Nanobody replacements against Cren7

The target was the chromatin protein Cren7 from Halobacteria.

Target sequence: MAVITYETPDGLAEIEVPPSEISYDGSRHHWKVKTDERNGREIHAYIPRERVFAVEVKGKRAGTQITRS

Starting nanobody binder, numbered sequentially along the chain: EVQLVESGGGLVQPGGSLRLSCAASGFTDDDDFWSWVRQAPGKGLEWIGRILLETGTIYNPSLKSLVTISRDNSKNTLYLQMNSLRAEDTATYYCARRSFSGSGRRIVTILDYDYWGQGTTVTVSS

The predicted pose of the binder on its target:
Amino acid sequence: MAVITYETPDGLAEIEVPPSEISYDGSRHHWKVKTDERNGREIHAYIPRERVFAVEVKGKRAGTQITRS
Amino acid sequence: EVQLVESGGGLVQPGGSLRLSCAASGFTDDDDFWSWVRQAPGKGLEWIGRILLETGTIYNPSLKSLVTISRDNSKNTLYLQMNSLRAEDTATYYCARRSFSGSGRRIVTILDYDYWGQGTTVTVSS
Repeated sequence: MAVITYETPDGLAEIEVPPSEISYDGSRHHWKVKTDERNGREIHAYIPRERVFAVEVKGKRAGTQITRS
Repeated sequence: EVQLVESGGGLVQPGGSLRLSCAASGFTDDDDFWSWVRQAPGKGLEWIGRILLETGTIYNPSLKSLVTISRDNSKNTLYLQMNSLRAEDTATYYCARRSFSGSGRRIVTILDYDYWGQGTTVTVSS
């Protein structure tokens, strides 16, 4: 599982998803996260890089993990 | 059955340091999300930081230089080390915990954490 932790107006938010359902768009500088699927349609959140505190991949060190401490 | 109990609060002088503890009992999973949160008198909740067993610790950027979160798995205890305390750090400090695979892919905020301690009060005053 991967976890993305980011800033909202209400404070911290966390989304946990399979690693295959989160990706980073380097040209647009945002994270794309699958948050739901309804009636065969995928629903995604697009989280700007500057709002993201960390993307953590459980059991995987390389790739998308960013830790802010 | 499950329980979180904070301890280590009290009166401390400005510039002082304090370590808070959060003892957990009854939890069956070691890789839960485990957070420290505080509430100053008359204010809303302020998230301090979070540990997740296999990935590490993240902090509220505004507090990062003042606090350190650690965990002792053999004692099932979460710690919050606070340094250079000021009057504005006067608050009730809570630990909160949630399971890794709660309601699936939903957005979870600190307000949605399942388990909370009763809090320990820290007063910073001369």

All structures and outcomes below were predicted by computation and judged at the binding interface, not measured.

The first mutant, Phe100Arg with Thr109Asn, was a predicted improvement on the starting design. Phe100 had rested against target Met1, Val3, Glu16 and Lys58, whereas Arg100 concentrated on Glu16 and formed a salt bridge. Thr109 had only grazed target Leu12, while Asn109 hydrogen-bonded to the backbone of target Asp10. Binder Ile110 also gained backbone pairing with target Leu12, although binder Asp31 lost its bridge to target Lys58. Neither replacement could be credited alone, and both were carried forward.

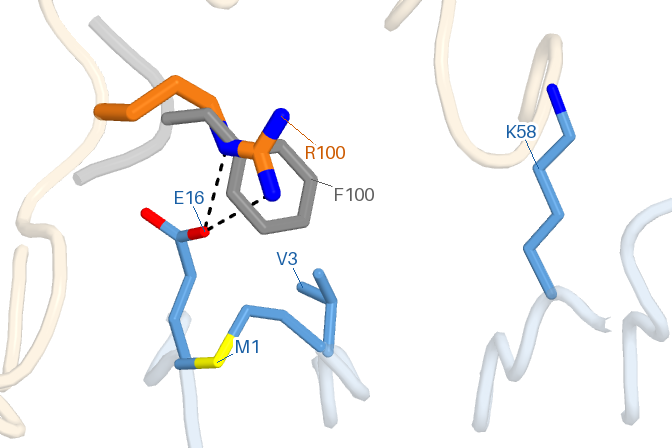
Phe100Arg, with the old side chain in gray, the new one in orange, and target Met1, Val3, Glu16 and Lys58 in blue. Here and below, any dashes link polar atoms that lie close in one sampled model; the text follows the consensus of the predictions, so the two can differ.

With Leu52Asn, Tyr59Asn and Arg105Ser, the target was predicted to be held far more weakly than by the best design so far. No reliable binding arrangement emerged. Leu52 and Tyr59 had made only glancing contacts, but Arg105 had lain against target Val17, Lys34 and Thr35 and bridged to Glu21. Serine lacks both its reach and its charge, a plausible cause of the loss.

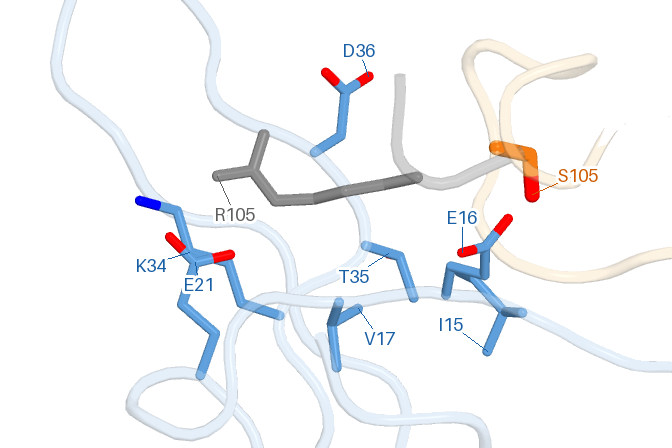
Arg105Ser laid onto the earlier design's pose, near target Val17, Glu21, Lys34 and Thr35.

What Phe33Lys and Ile58Ser did was sharply reduce predicted binding, and the binder could not be placed with confidence. Phe33 had covered target Val3, Glu14 and Glu16, and Ile58 had met target Thr5, Phe53, Glu56 and Gln65. Lysine might seem suited to the nearby glutamates, but the pair probably gave up too much nonpolar packing.

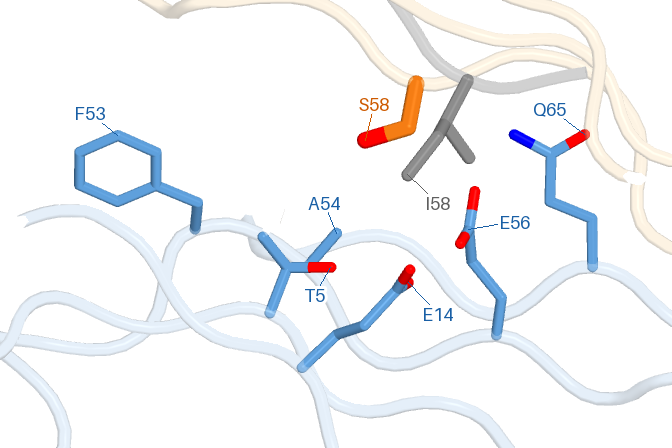
Ile58Ser beside target Thr5, Phe53, Glu56 and Gln65.

Arg98Asn, tried alone, was a large predicted regression from the best design so far. Arg98, in the binder's CDR3 loop, had formed a salt bridge with target Glu14. Short, neutral asparagine cannot reproduce that pairing, which may be why no dependable complex was found.

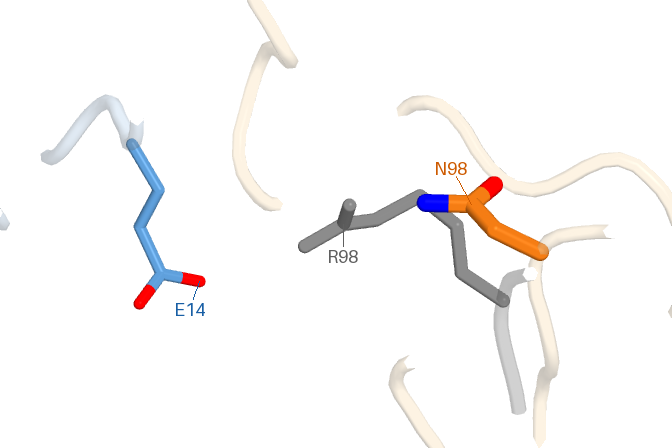
Arg98Asn beside target Glu14.

With Thr55Asn, Ser101His and Ile110Val, the target was expected to be held more weakly. Thr55 and Ser101 had hydrogen-bonded to target Glu56 and Glu16 respectively, and neither successor kept a stable contact. Val110 preserved the backbone pairing with target Leu12 and touched Ala13 and Glu14 on the same strand. The other two replacements therefore seemed the likelier cause.

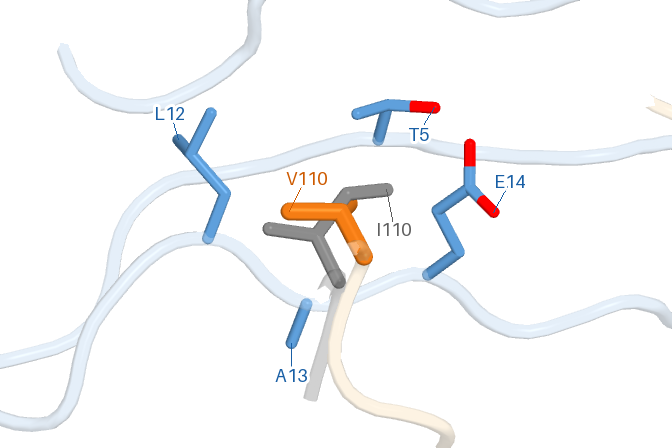
Ile110Val beside target Thr5, Leu12, Ala13 and Glu14.

The joint effect of Glu54Asn, Ser101Leu and Val108Ser was to boost predicted binding. Asn54 gave up Glu54's contacts with target Met1 and Lys58 and only brushed Arg61. Leu101 kept the backbone hydrogen bond to target Glu16 and exchanged serine's additional hydrogen bond for packing. Ser108 paired with the backbone of target Glu14, as valine had.

Elsewhere, binder Arg106 gained backbone pairing with target Glu16, while binder Arg100 lost its bridge there. Binder Asp31 and Arg50 recovered their links to target Lys58 and Thr5 respectively. Longer pairing between CDR3 and the target strand may have helped. All three replacements were carried forward.

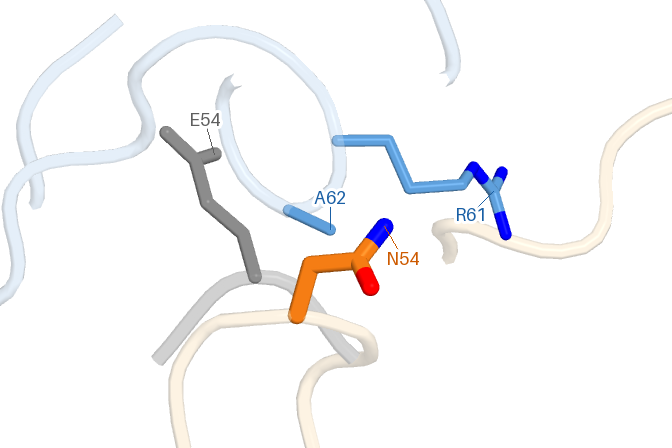
Glu54Asn, with the old binder laid onto the new pose, near target Arg61 and Ala62.

The mutant with Thr55Leu, Ile58Asn and Arg106Ser was a steep computed regression, and its placement was uncertain. Thr55 had leaned on target Glu56 and Ile58 on target Thr5, while Arg106 had held target Glu16 through both backbone and charge. Serine could in principle keep the backbone bond but not the salt bridge, though the three effects were not separable.

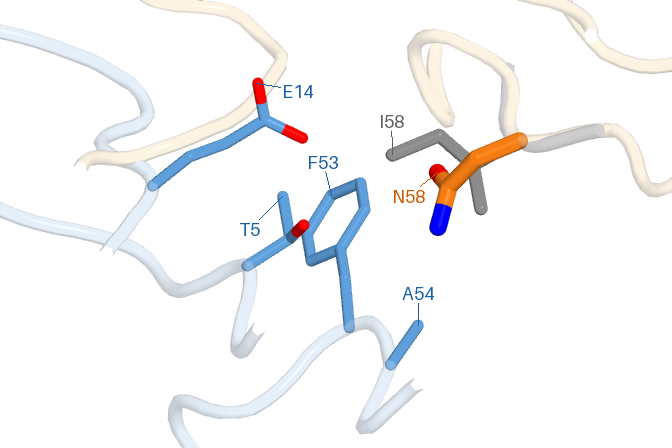
Ile58Asn laid onto the earlier design's pose, near target Thr5, Glu14, Phe53 and Ala54.

With Leu101Tyr, Ser103Met and Asn109Phe, the modelled hold on the target was far weaker. Leu101 had engaged target Glu16, whereas Ser103 had just reached target Met1 and Asn109 had skimmed target Asp10, Leu12 and Ala13. Three larger side chains may have crowded CDR3, but there was no trustworthy structure to confirm this.

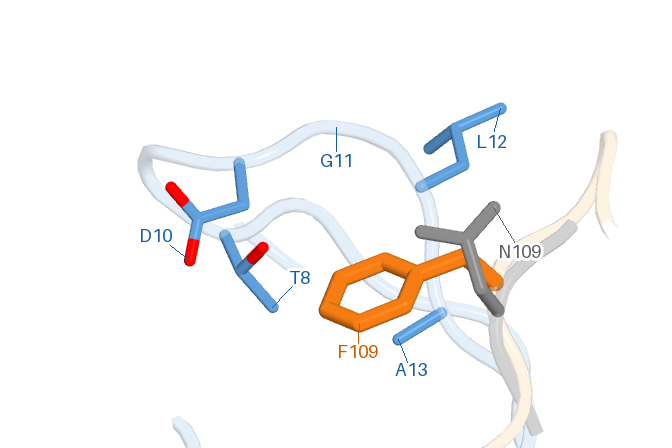
Asn109Phe beside target Asp10, Leu12 and Ala13.

What Leu101Met and Ser108Ala did was greatly reduce predicted binding. Met101 still lay against target Glu16 but lost the backbone hydrogen bond to it, while Ala108 kept its pairing with target Glu14. Binder Arg106 lost its bridge to target Glu16, and binder Arg50 its bond to target Thr5. These modest replacements apparently disturbed polar contacts beyond their own positions.

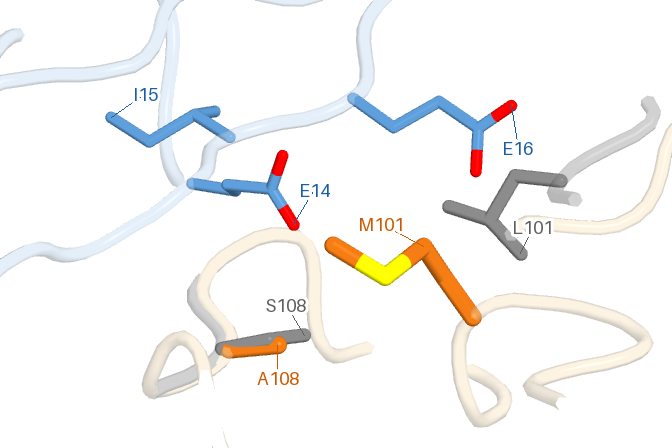
Leu101Met and Ser108Ala, with the old binder laid onto the new pose, along target Glu14, Ile15 and Glu16.

Leu101Ser, Gly104Met and Ile107Ser together marked a large predicted regression, with no convincing fit to the target. Leu101 had rested on target Glu16, Gly104 had passed lightly over the same region, and Ile107 had nestled against target Ile15 and Thr35. The serines removed nonpolar surface, and replacing glycine may have restricted the loop's shape.

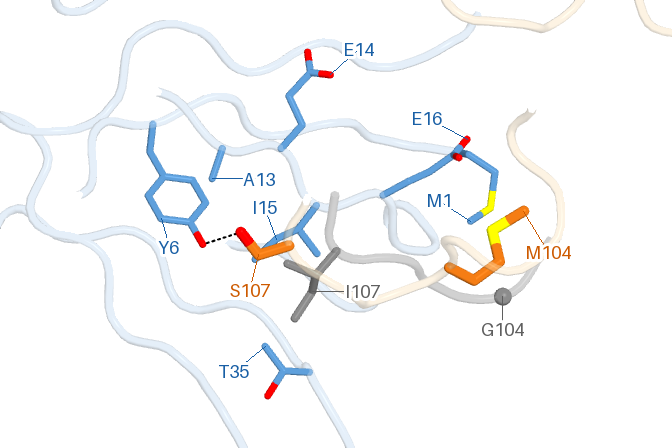
Ile107Ser and Gly104Met near target Met1, Ile15, Glu16 and Thr35.

With Leu52Lys and Leu101Asp, the target was predicted to be held about as tightly as by the best design so far. Leu52 had hardly engaged the target, but Lys52 reached its Val3 and formed a salt bridge with its Glu16. Asp101 lost leucine's contacts with that glutamate, as might be expected of like charges. A gain may have offset a loss, and the pair was not kept.

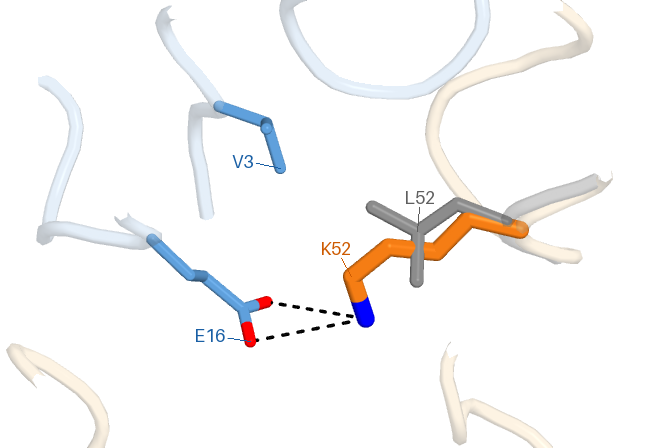
Leu52Lys, with the old binder laid onto the new pose, beside target Val3 and Glu16.

The effect of Asn54Gly with Arg105Tyr was to cut predicted binding severely, leaving the binding mode unresolved. Asn54 had been marginal, so suspicion fell more on Arg105, which had bridged to target Glu21 despite lying near the like charge of target Lys34. Tyrosine offers bulk but cannot supply that salt bridge.

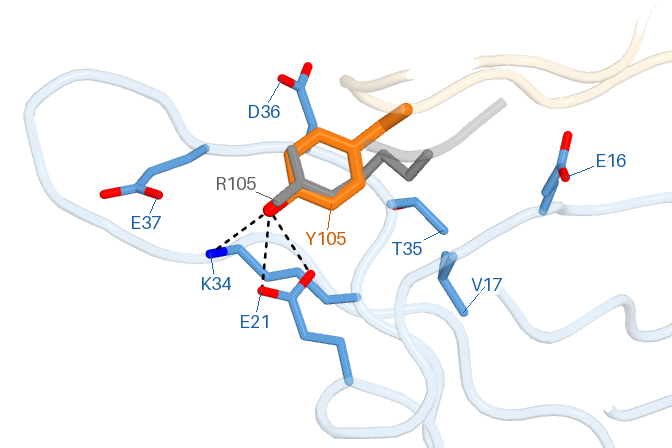
Arg105Tyr beside target Val17, Glu21, Lys34 and Thr35.

The mutant pairing Leu53Trp with Arg98Tyr was a large computed regression and could not be positioned reliably. Leu53 had made no lasting target contact, while Arg98 had bridged to target Glu14. Losing that charge fitted the result for Arg98Asn, although the bulky tryptophan could have contributed.

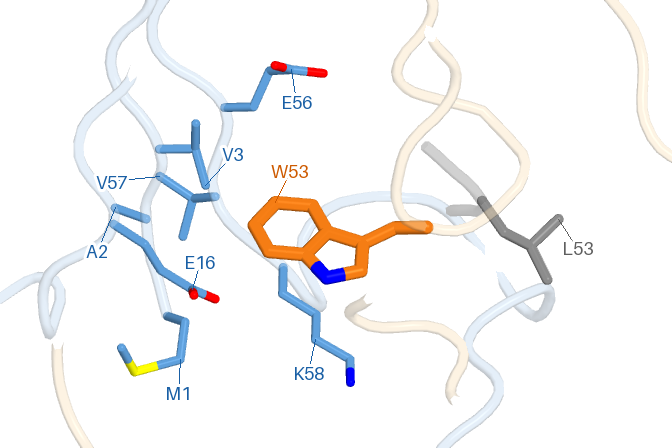
Leu53Trp near target Met1, Val3, Glu56 and Lys58.

With Arg50Lys, Asn54Trp and Ser108Met, the target was expected to be held far more weakly, and no credible complex appeared. Arg50, in CDR2, had linked target Thr5, Glu14 and Glu56. Lysine keeps the charge but lacks arginine's broad head for bonding in several directions. Added bulk at the peripheral position 54, or at position 108 beside target Glu14, may also have mattered.

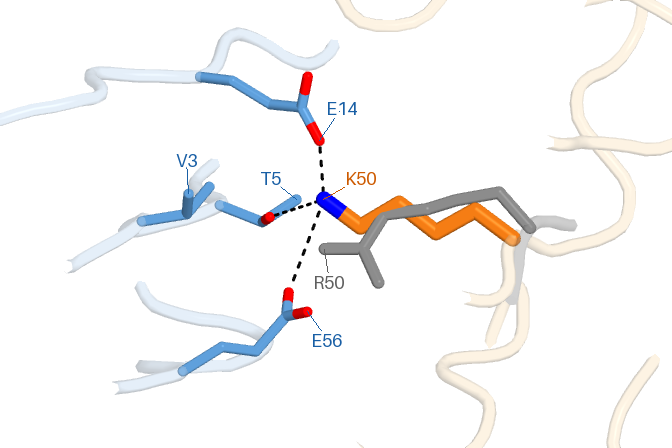
Arg50Lys among target Val3, Thr5, Glu14 and Glu56.

What Asn54Glu did was leave predicted binding about as it was. The restored glutamate lay against target Lys58 in place of asparagine's faint contact with target Arg61, and binder Lys64 gained a hydrogen bond to target Ser69. This suggested that the sixth mutant's gain had owed little to position 54. Asn54 was retained.

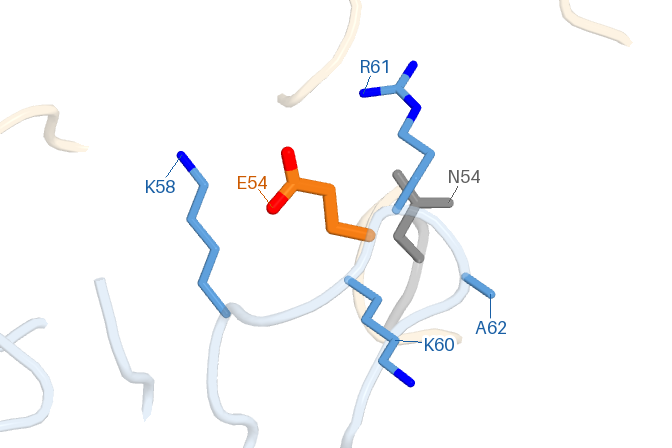
Asn54Glu near target Lys58, Lys60, Arg61 and Ala62.

Thr55Gly, tried alone, was a large predicted improvement on the best design so far. Thr55 had rested against target Glu56, and glycine made no persistent contact itself. However, binder Leu52 now settled against target Ala54 and Glu56, and binder Leu53 gained a backbone hydrogen bond to that glutamate. Glycine's small size and flexibility probably let CDR2 fit closer. Binder Phe33 lost its packing against target Glu14 and binder Arg98 its salt bridge there, so that bridge seemed dispensable in this arrangement. Gly55 was carried forward.

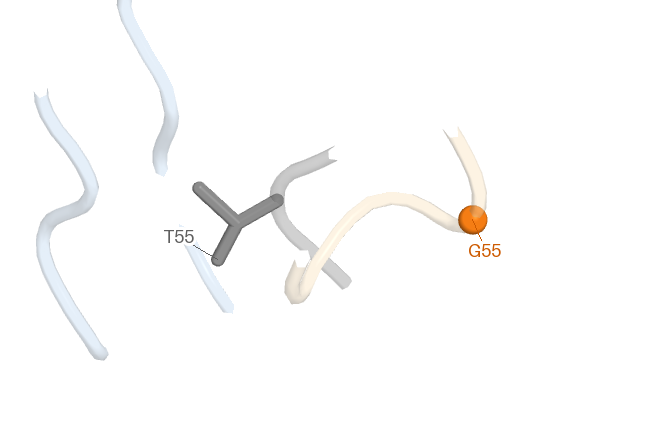
Thr55Gly, with the old binder laid onto the new pose and no target residue close enough to be drawn.

With Phe33Glu, Asn54Ser and Arg105Lys, the modelled hold on the target was far weaker, with no well-defined complex. Phe33 had covered target Val3 and Glu16, so glutamate there risked repulsion as well as lost packing. Asn54 had by now acquired a hydrogen bond to target Gln65, and Arg105 still bridged to target Glu21. Their shorter successors may not have reached those partners.

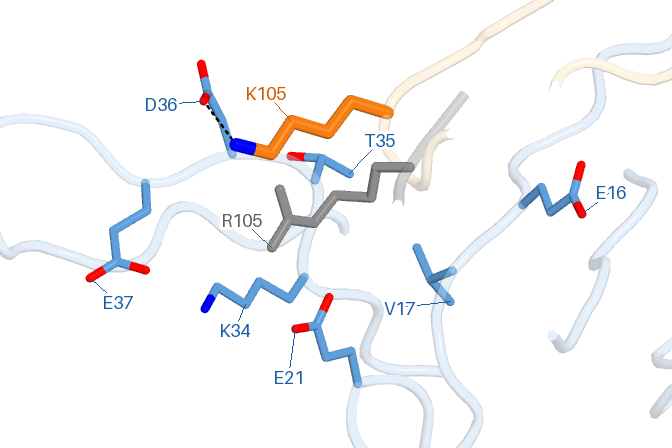
Arg105Lys beside target Val17, Glu21, Lys34 and Thr35.

What Leu101Ser did on its own was reduce predicted binding. Serine kept both the backbone hydrogen bond and the packing with target Glu16, but lost leucine's contact with target Met1. A new bond from binder Arg105 to the backbone of target Lys34 did not compensate. Leucine's extra nonpolar surface appeared useful in this setting, and it stayed.

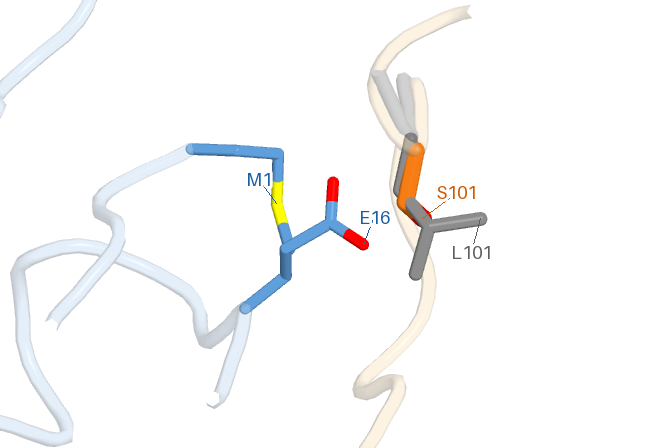
Leu101Ser beside target Met1 and Glu16.

The best design overall carried Glu54Asn, Thr55Gly, Phe100Arg, Ser101Leu, Val108Ser and Thr109Asn. It was predicted to bind far better than the starting design, through a confidently modelled interface.

Final sequence: EVQLVESGGGLVQPGGSLRLSCAASGFTDDDDFWSWVRQAPGKGLEWIGRILLNGGTIYNPSLKSLVTISRDNSKNTLYLQMNSLRAEDTATYYCARRSRLGSGRRISNILDYDYWGQGTTVTVSS

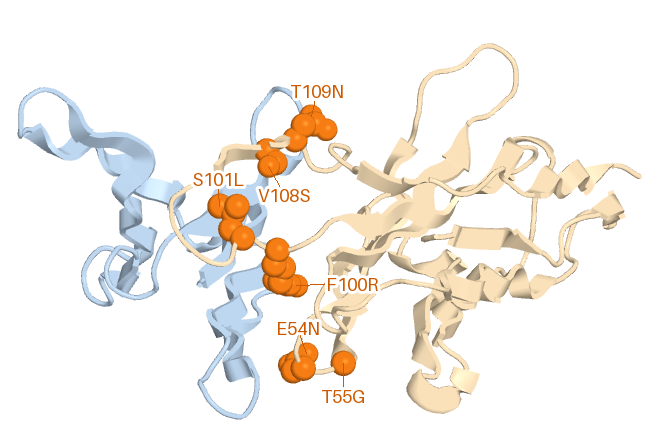
The whole final complex, with the target in pale blue, the binder in pale orange and the side chains that differ from the start as orange spheres.

Overall, the predictions favored a CDR3 running along the target strand, with binder positions 106, 108 and 110 pairing backbone to backbone with target Glu16, Glu14 and Leu12. They also favored arginines facing the target's glutamates: in the final complex, binder Arg50 met Glu14 and Glu56, Arg100 met Glu56, Arg105 met Glu21, and Arg106 met Glu16. Binder Asp31 supplied the opposite charge for target Lys58.

Nonpolar side chains were favored around these links, with binder Phe33 over target Val3, Ile58 against target Thr5 and Phe53, Leu101 against target Met1, and Ile107 against target Ile15. Single replacements gave the clearest evidence, supporting glycine at binder position 55, leucine over serine at 101 and, before Gly55 was introduced, arginine over asparagine at 98 and either asparagine or glutamate at 54. The predictions disfavored removing the arginines at 50, 105 or 106, making positions 33, 58 or 107 polar, and enlarging several CDR3 side chains at once, though these cautions rested on mutants with more than one replacement.